Nanobody variants against the bacterial toxin RelE

An arginine on a strand near the start of RelE, an addiction module toxin, marks this site, which also takes in neighboring helices bearing hydrophobic and basic side chains. All structures and binding effects described here come from computation, not measurement.

Target: MKYRIEVKRTVAKALKKISKSEQKRIIKAIDSLAENLPNLDTTKMKGNNPFHKIRVGDYRIVYEIQDDVLLILIVKIGHRKDVYRSLN

Starting nanobody: EVQLLESGGGEVQPGGSLRLSCAASGFTIGDNYMSWYRQAPGKQREWVSEINPGGTTKYAESVKGRFTISRDNAKNTLYLQMSSLRAEDTAVYYCAKLQLTEFGFIVDHWGQGTLVTVKP

Predicted complex (target, then binder):
Amino acid sequence: MKYRIEVKRTVAKALKKISKSEQKRIIKAIDSLAENLPNLDTTKMKGNNPFHKIRVGDYRIVYEIQDDVLLILIVKIGHRKDVYRSLN
Amino acid sequence: EVQLLESGGGEVQPGGSLRLSCAASGFTIGDNYMSWYRQAPGKQREWVSEINPGGTTKYAESVKGRFTISRDNAKNTLYLQMSSLRAEDTAVYYCAKLQLTEFGFIVDHWGQGTLVTVKP
Repeated sequence: MKYRIEVKRTVAKALKKISKSEQKRIIKAIDSLAENLPNLDTTKMKGNNPFHKIRVGDYRIVYEIQDDVLLILIVKIGHRKDVYRSLN
Repeated sequence: EVQLLESGGGEVQPGGSLRLSCAASGFTIGDNYMSWYRQAPGKQREWVSEINPGGTTKYAESVKGRFTISRDNAKNTLYLQMSSLRAEDTAVYYCAKLQLTEFGFIVDHWGQGTLVTVKP
């Protein structure tokens, strides 16, 4: 069962600023979420908190799941400043 | 300039019907993914329905069979026909223009919202 992926505008802007190779890795991870259950990097929250996270290299991707409409909303991407990005 | 202007909200009894309209300007609605969202008091905004450029429609499970999304391309207007309304449908309803990117959908523009209140 494939979930629809929605991304906040701020996250899309942040993704465009990283290297193309890291973008490809992140897109692959997001597509894997859409096709499968959340992977082992997902942080489970107490109660009815809708937020989950996964790790892709030095990036952390925070998302919400709306199961009744098969929707994954990517709400945040986190990354500490990385020496590799400054060399590009 | 892209603008989206919703109308048609109001108060209605349970089991009643309303039709929401969203007048679009600055783009052609028939060429775009268009959606309705809603936000109930104290809750996060949630997706309700979508129509794609090809005319294919999708619905949240909670509204299937009760809500119908449609459009009139000549009037550049999006509609949401709501029937069998319930108290849980009380929310501000938003029209949205979406953009499909390599990362997924983003909401490109939001309307101002129109309030639907289903009286208990």

Numbering is sequential along each chain, and every edit is in the binder. Initially, the binder's Glu50 forms a salt bridge with target Arg4, while its CDR3 loop runs along that strand. The working design, meaning the best so far, begins as this sequence.

Q: How do the CDR3 edits L100R, I106S and V107Y fare?

A: They are strongly disfavored by the calculation and are dropped. Binder Leu100 has no steady contact, Ile106 grazes target Val7, Lys8 and Ala12, and Val107 makes a backbone hydrogen bond to target Arg9. The variant cannot be placed reliably, and no single edit can be blamed.

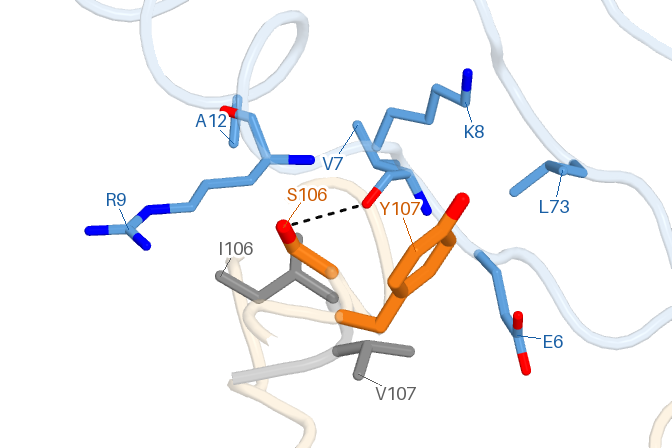
I106S and V107Y near target Val7, Lys8 and Arg9, with old side chains gray, new ones orange and target residues blue. Only one of the repeated predictions is pictured each time, with dashes for its possible hydrogen bonds; the discussion ignores those that don't recur across predictions.

Q: What follows from L98V and F103Y, also in CDR3?

A: Predicted binding is far worse, with no dependable complex. Binder Leu98 only brushes target Arg4, whereas Phe103 rests against target Leu15, Gln23 and Ile27. A hydroxyl may suit that largely hydrophobic patch poorly, though the edits are not separated.

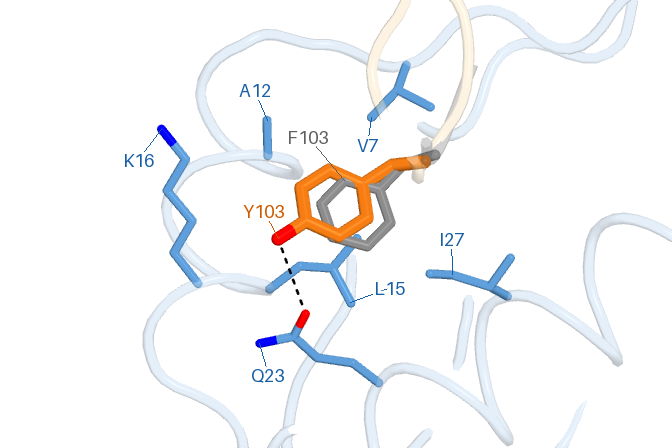
F103Y beside target Leu15, Gln23 and Ile27.

Q: What about F103L, F105L and V107I?

A: This design underperforms badly in silico and has no clear placement. Binder Phe105 normally lies against target Arg4 and Glu6, its backbone hydrogen-bonded to target Ile5 and Val7. Removing both aromatic rings may cost packing, but the cause is unresolved.

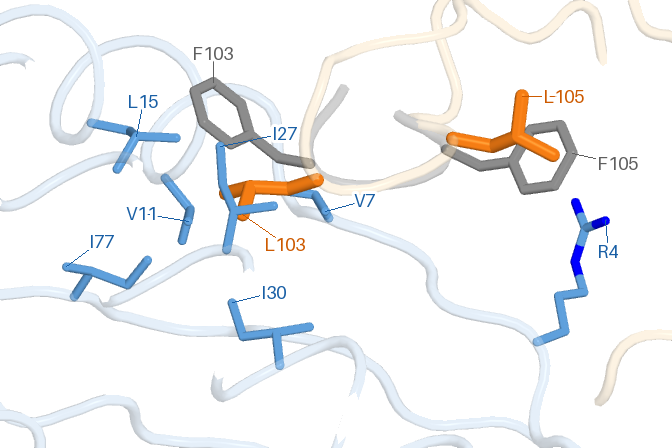
F103L and F105L near target Arg4, Leu15 and Ile27.

Q: How does the loop take E102P and V107P?

A: The calculation heavily disfavors them, leaving the complex uncertain. Binder Glu102 leans on target Ile27, and Val107 bonds to target Arg9. Proline restricts the backbone and lacks an amide hydrogen, so it may distort the loop.

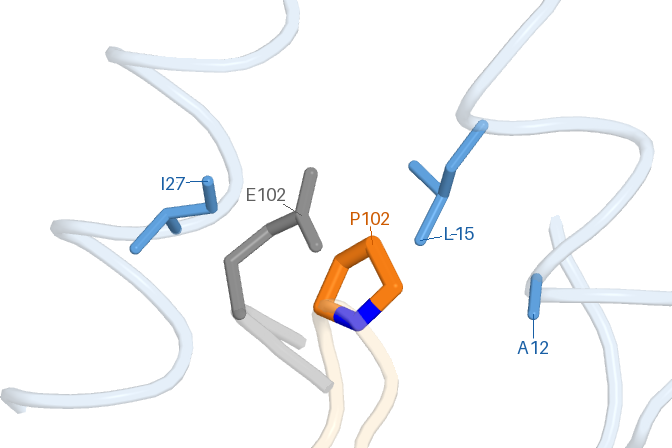
E102P overlaid on the working design's pose, near target Ala12, Leu15 and Ile27.

Q: What happens when Y33W in CDR1 joins V107Y?

A: The design is predicted to bind far worse, with no trustworthy pose. Binder Tyr33 has no lasting target contact. V107Y recurs from an earlier poor design, hinting that bulk fits badly there, but it is never tested alone.

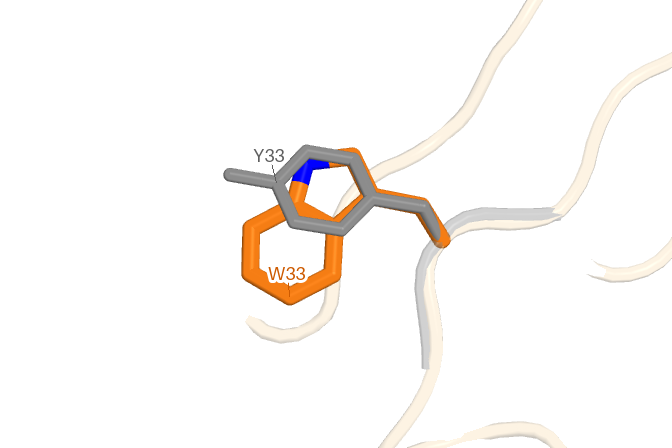
Y33W overlaid on the working design's pose, with no target residue close enough to draw.

Q: How do L98Q, E102A and F103S compare?

A: They underperform severely in silico, and the binder's position is unresolved. Shortening binder residues 102 and 103 plausibly strips away their packing against target Leu15 and Ile27, although L98Q may contribute.

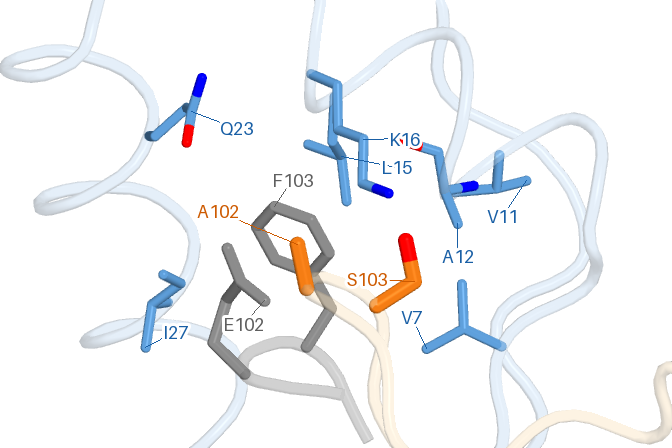
F103S and E102A overlaid on the working design's pose, near target Leu15 and Ile27.

Q: What does F105Y do alone?

A: Predicted binding is about the same, so the working design stands. Binder Tyr105 keeps the backbone bonds to target Ile5 and Val7 and the contact with Arg4, but not Glu6. Binder Phe103 also reaches target Lys16. The hydroxyl seems tolerated.

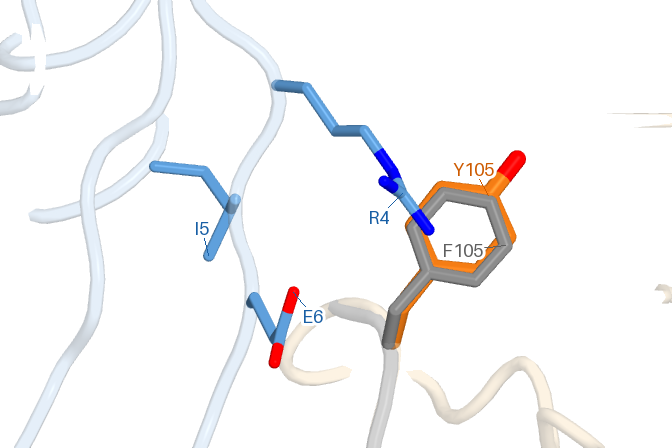
F105Y beside target Arg4, Ile5 and Glu6.

Q: What comes of E102D, G104P and D108E?

A: They are strongly disfavored by the calculation, which yields no reliable arrangement. Binder Gly104 skims target Ile5 and Val7, and Asp108 forms a salt bridge with target Arg9. Charge is conserved, so altered reach or a stiffer backbone is the likelier problem.

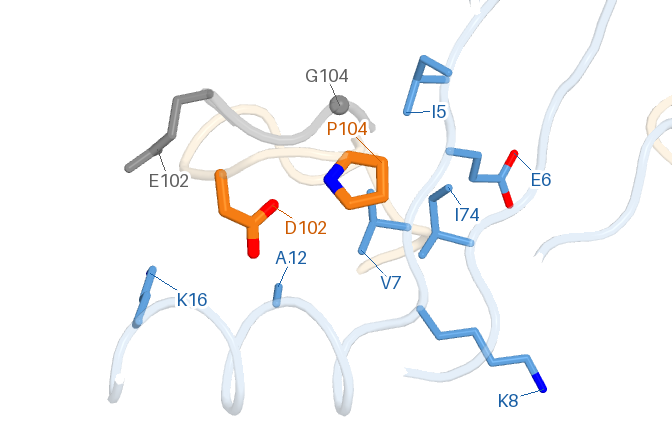
E102D and G104P overlaid on the working design's pose, near target Ile5, Val7 and Lys16.

Q: And F105Q alone?

A: It is predicted to bind far worse, with no settled pose. Glutamine could still make backbone bonds to target Ile5 and Val7, so the loss suggests that this design relies on the ring lying against target Arg4.

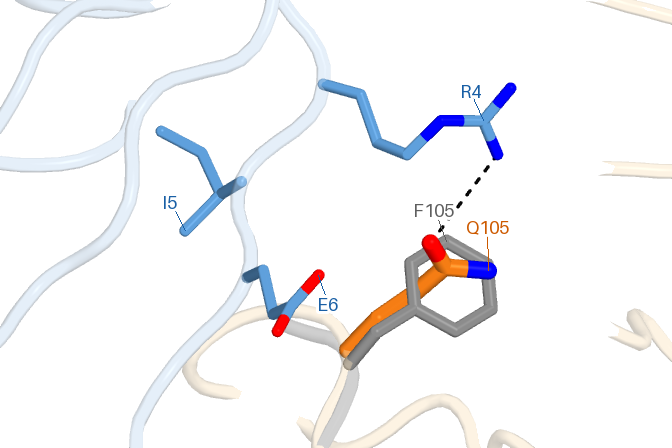
F105Q beside target Arg4, Ile5 and Glu6.

Q: What is the effect of I106V with V107I?

A: The design performs about equally in silico and is not adopted. Binder Val106 now contacts target Arg9, while Ile107 keeps its backbone bond and adds packing against target Glu6. Exchanging these similar branched side chains appears to matter little.

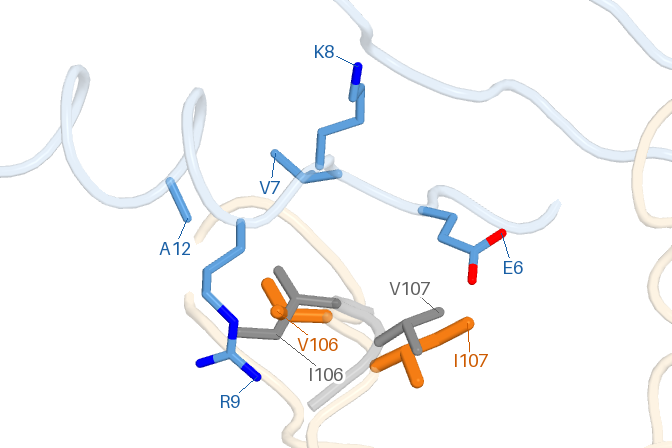
I106V and V107I near target Glu6, Val7 and Arg9.

Q: How do F105E, D108E and H109D fare?

A: Predicted binding is worse, and the complex is poorly defined. The edits remove the ring beside target Arg4, lengthen the acid paired with target Arg9 and replace a histidine that grazes Arg9. Adding negative charge near arginines is apparently not enough.

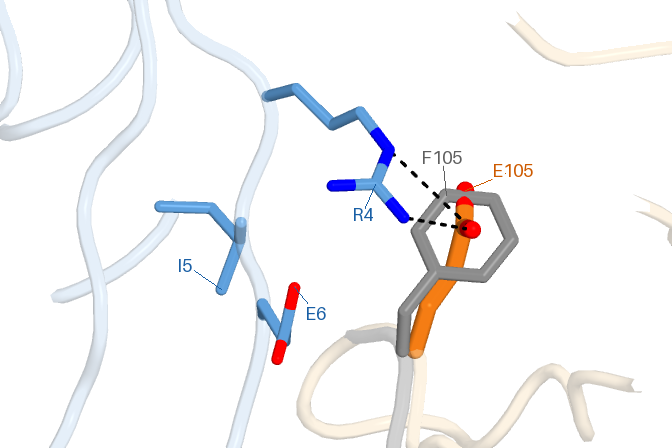
F105E beside target Arg4, Ile5 and Glu6.

Q: What about I29V, Q99E and F105Y?

A: This combination is favored by the calculation and becomes the working design. In the binder's CDR3, Gln99 has no steady contact, but Glu99 forms a salt bridge with target Arg9. Val29 in CDR1 stays off the interface, and Tyr105 keeps the phenylalanine's contacts. Binder Arg45 gains a backbone hydrogen bond to target Gln66, while Val107 loses its bond to Arg9. Since F105Y alone is neutral, the new bridge is the likeliest explanation, though Q99E is not isolated.

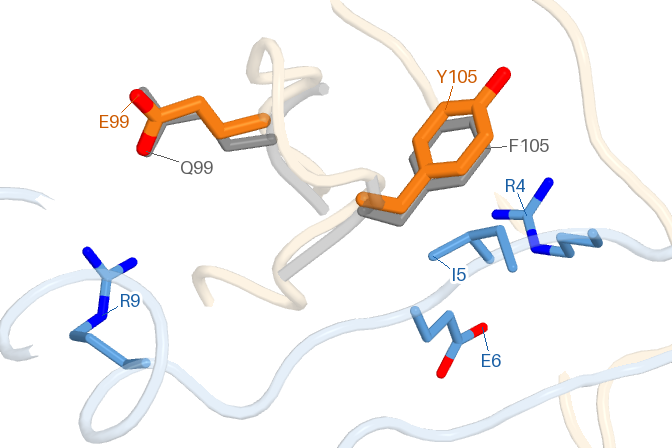
F105Y and Q99E near target Arg4, Glu6 and Arg9.

Q: What follows from F103I and Y105D?

A: The pair outperforms the working design in silico, and both edits are carried forward. Binder Phe103 spreads over target Ala12, Leu15, Lys16, Gln23 and Ile27, whereas Ile103 meets the wholly hydrophobic Val7, Leu15, Ile27 and Ile30. Binder Asp105 trades ring packing for a salt bridge with target Arg4 and retains the backbone bonds. Binder Ile106 gains contact with target Val7, and framework contacts shift around target Glu64, Gln66 and Val69. This comparison cannot divide the credit.

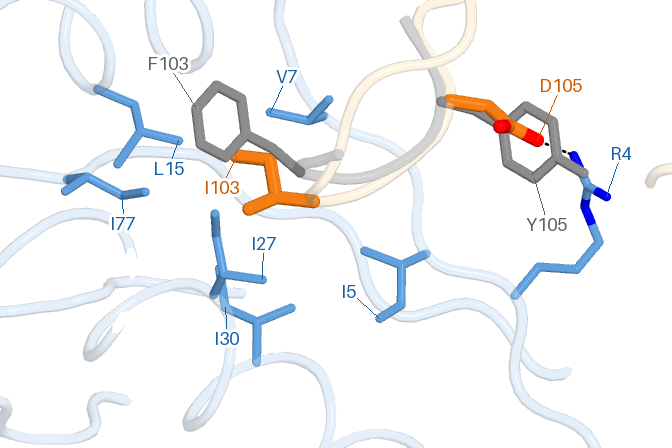
F103I and Y105D near target Arg4, Val7, Leu15, Ile27 and Ile30.

Q: How do E102L, I103W and D105F compare?

A: They are heavily disfavored by the calculation, with no convincing placement. Tryptophan may be too large for the space between target Val7, Leu15 and Ile27, but the binder also loses the acids at 102 and 105.

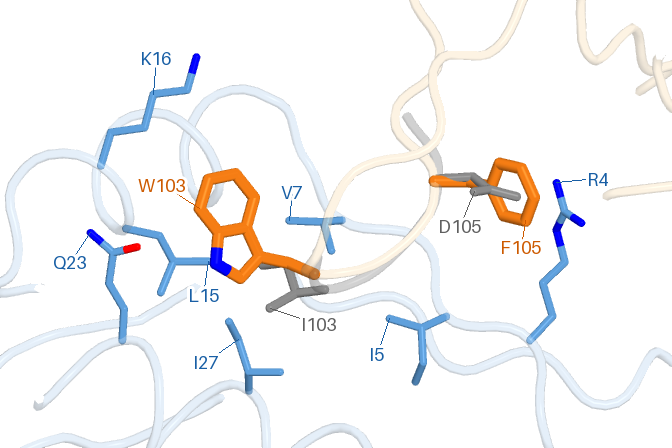
I103W and D105F near target Arg4, Leu15 and Ile27.

Q: What happens with T101F, E102W and D105R?

A: The design underperforms greatly in silico, and its pose is uncertain. Binder Thr101 only brushes target Val7 and Ala12. Large rings at 101 and 102 may crowd the helices, and binder Arg105 would put like charge beside target Arg4.

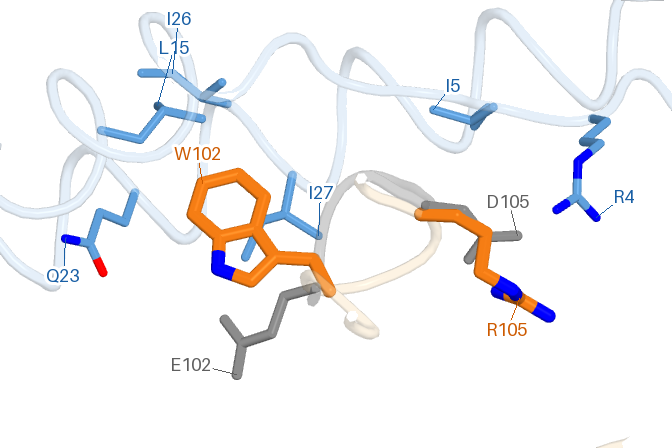
D105R and E102W near target Arg4, Gln23 and Ile27.

Q: What do I103F and I106V do together?

A: They are predicted to bind far worse. Binder Val106 touches target Val7 and Arg9 just as isoleucine does. Binder Phe103, however, gives up target Val7 and Ile30 for Lys16 and Gln23, making it the likelier cause.

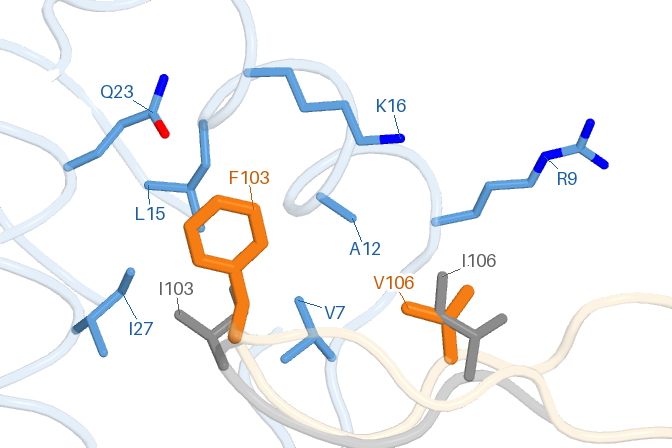
I103F and I106V near target Val7, Arg9, Leu15 and Ile27.

Q: And I103F by itself?

A: The calculation strongly disfavors it, isolating the value of binder Ile103. The ring again contacts target Lys16 and Gln23 and misses Val7 and Ile30. Compact, branched isoleucine probably fits better between the strand and helices.

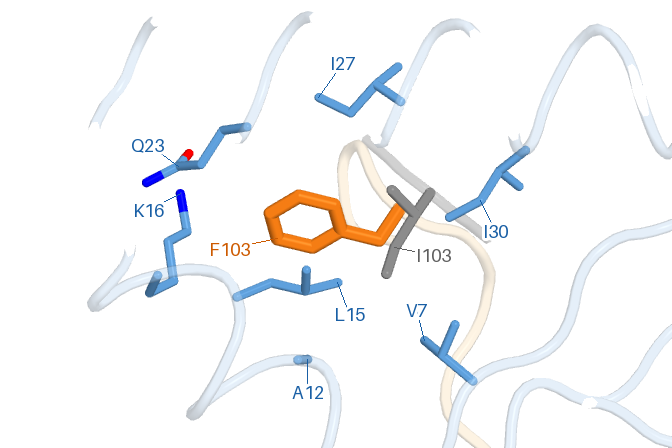
I103F among target Val7, Leu15, Lys16, Ile27 and Ile30.

Q: What is the effect of E102V?

A: Predicted binding is far worse, with no reliable complex, so binder Glu102 stays. Its contact with target Ile27 does not explain why a hydrophobic replacement fails. Glutamate's length, or its charge near target Lys16, may matter.

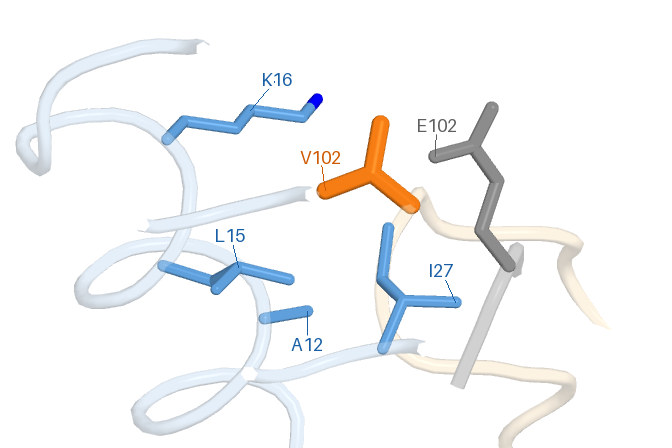
E102V overlaid on the working design's pose, near target Lys16 and Ile27.

Q: How does D105Y fare?

A: It outperforms the working design in silico and is kept. Binder Tyr105 replaces the salt bridge to target Arg4 with packing, preserving the backbone bonds to target Ile5 and Val7. A ring against this arginine seems worth more than an opposite charge, which suggests that F103I drives the earlier paired gain.

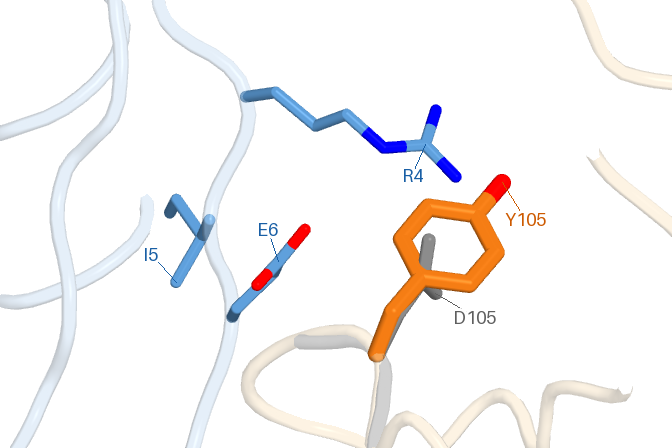
D105Y beside target Arg4, Ile5 and Glu6.

The best design overall carries I29V, Q99E, F103I and F105Y. It is predicted to bind far better than the start, with a confidently modelled interface.

Final nanobody: EVQLLESGGGEVQPGGSLRLSCAASGFTVGDNYMSWYRQAPGKQREWVSEINPGGTTKYAESVKGRFTISRDNAKNTLYLQMSSLRAEDTAVYYCAKLELTEIGYIVDHWGQGTLVTVKP

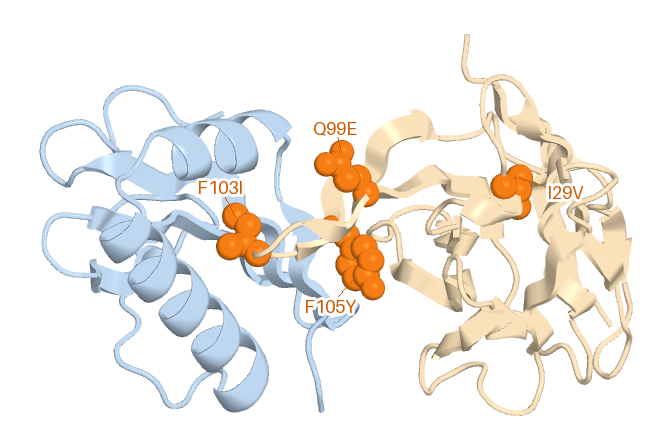
The final complex, with the target pale blue, the binder pale orange and side chains that differ from the start as orange spheres.

The predictions favor a CDR3 that pairs its backbone with target Ile5 and Val7 and places isoleucine at binder position 103, against target Val7, Leu15, Ile27 and Ile30. At binder position 105 they favor an aromatic ring against target Arg4, with aspartate a weaker option alongside Ile103. Branched hydrophobic residues suit binder positions 106 and 107.

Acids flank this core in the final model: binder Glu99 and Asp108 pair with target Arg9, binder Glu102 with target Lys16, and binder Glu50 with target Arg4. Framework residues Tyr37, Gln44, Glu46 and Trp47 add contacts that no edit tests. The clearest things to avoid are phenylalanine at 103, valine at 102 and glutamine at 105. Prolines in CDR3, bulky rings at 101, 102, 103 or 107, and arginine at 105 are also disfavored, though that evidence comes from combined edits.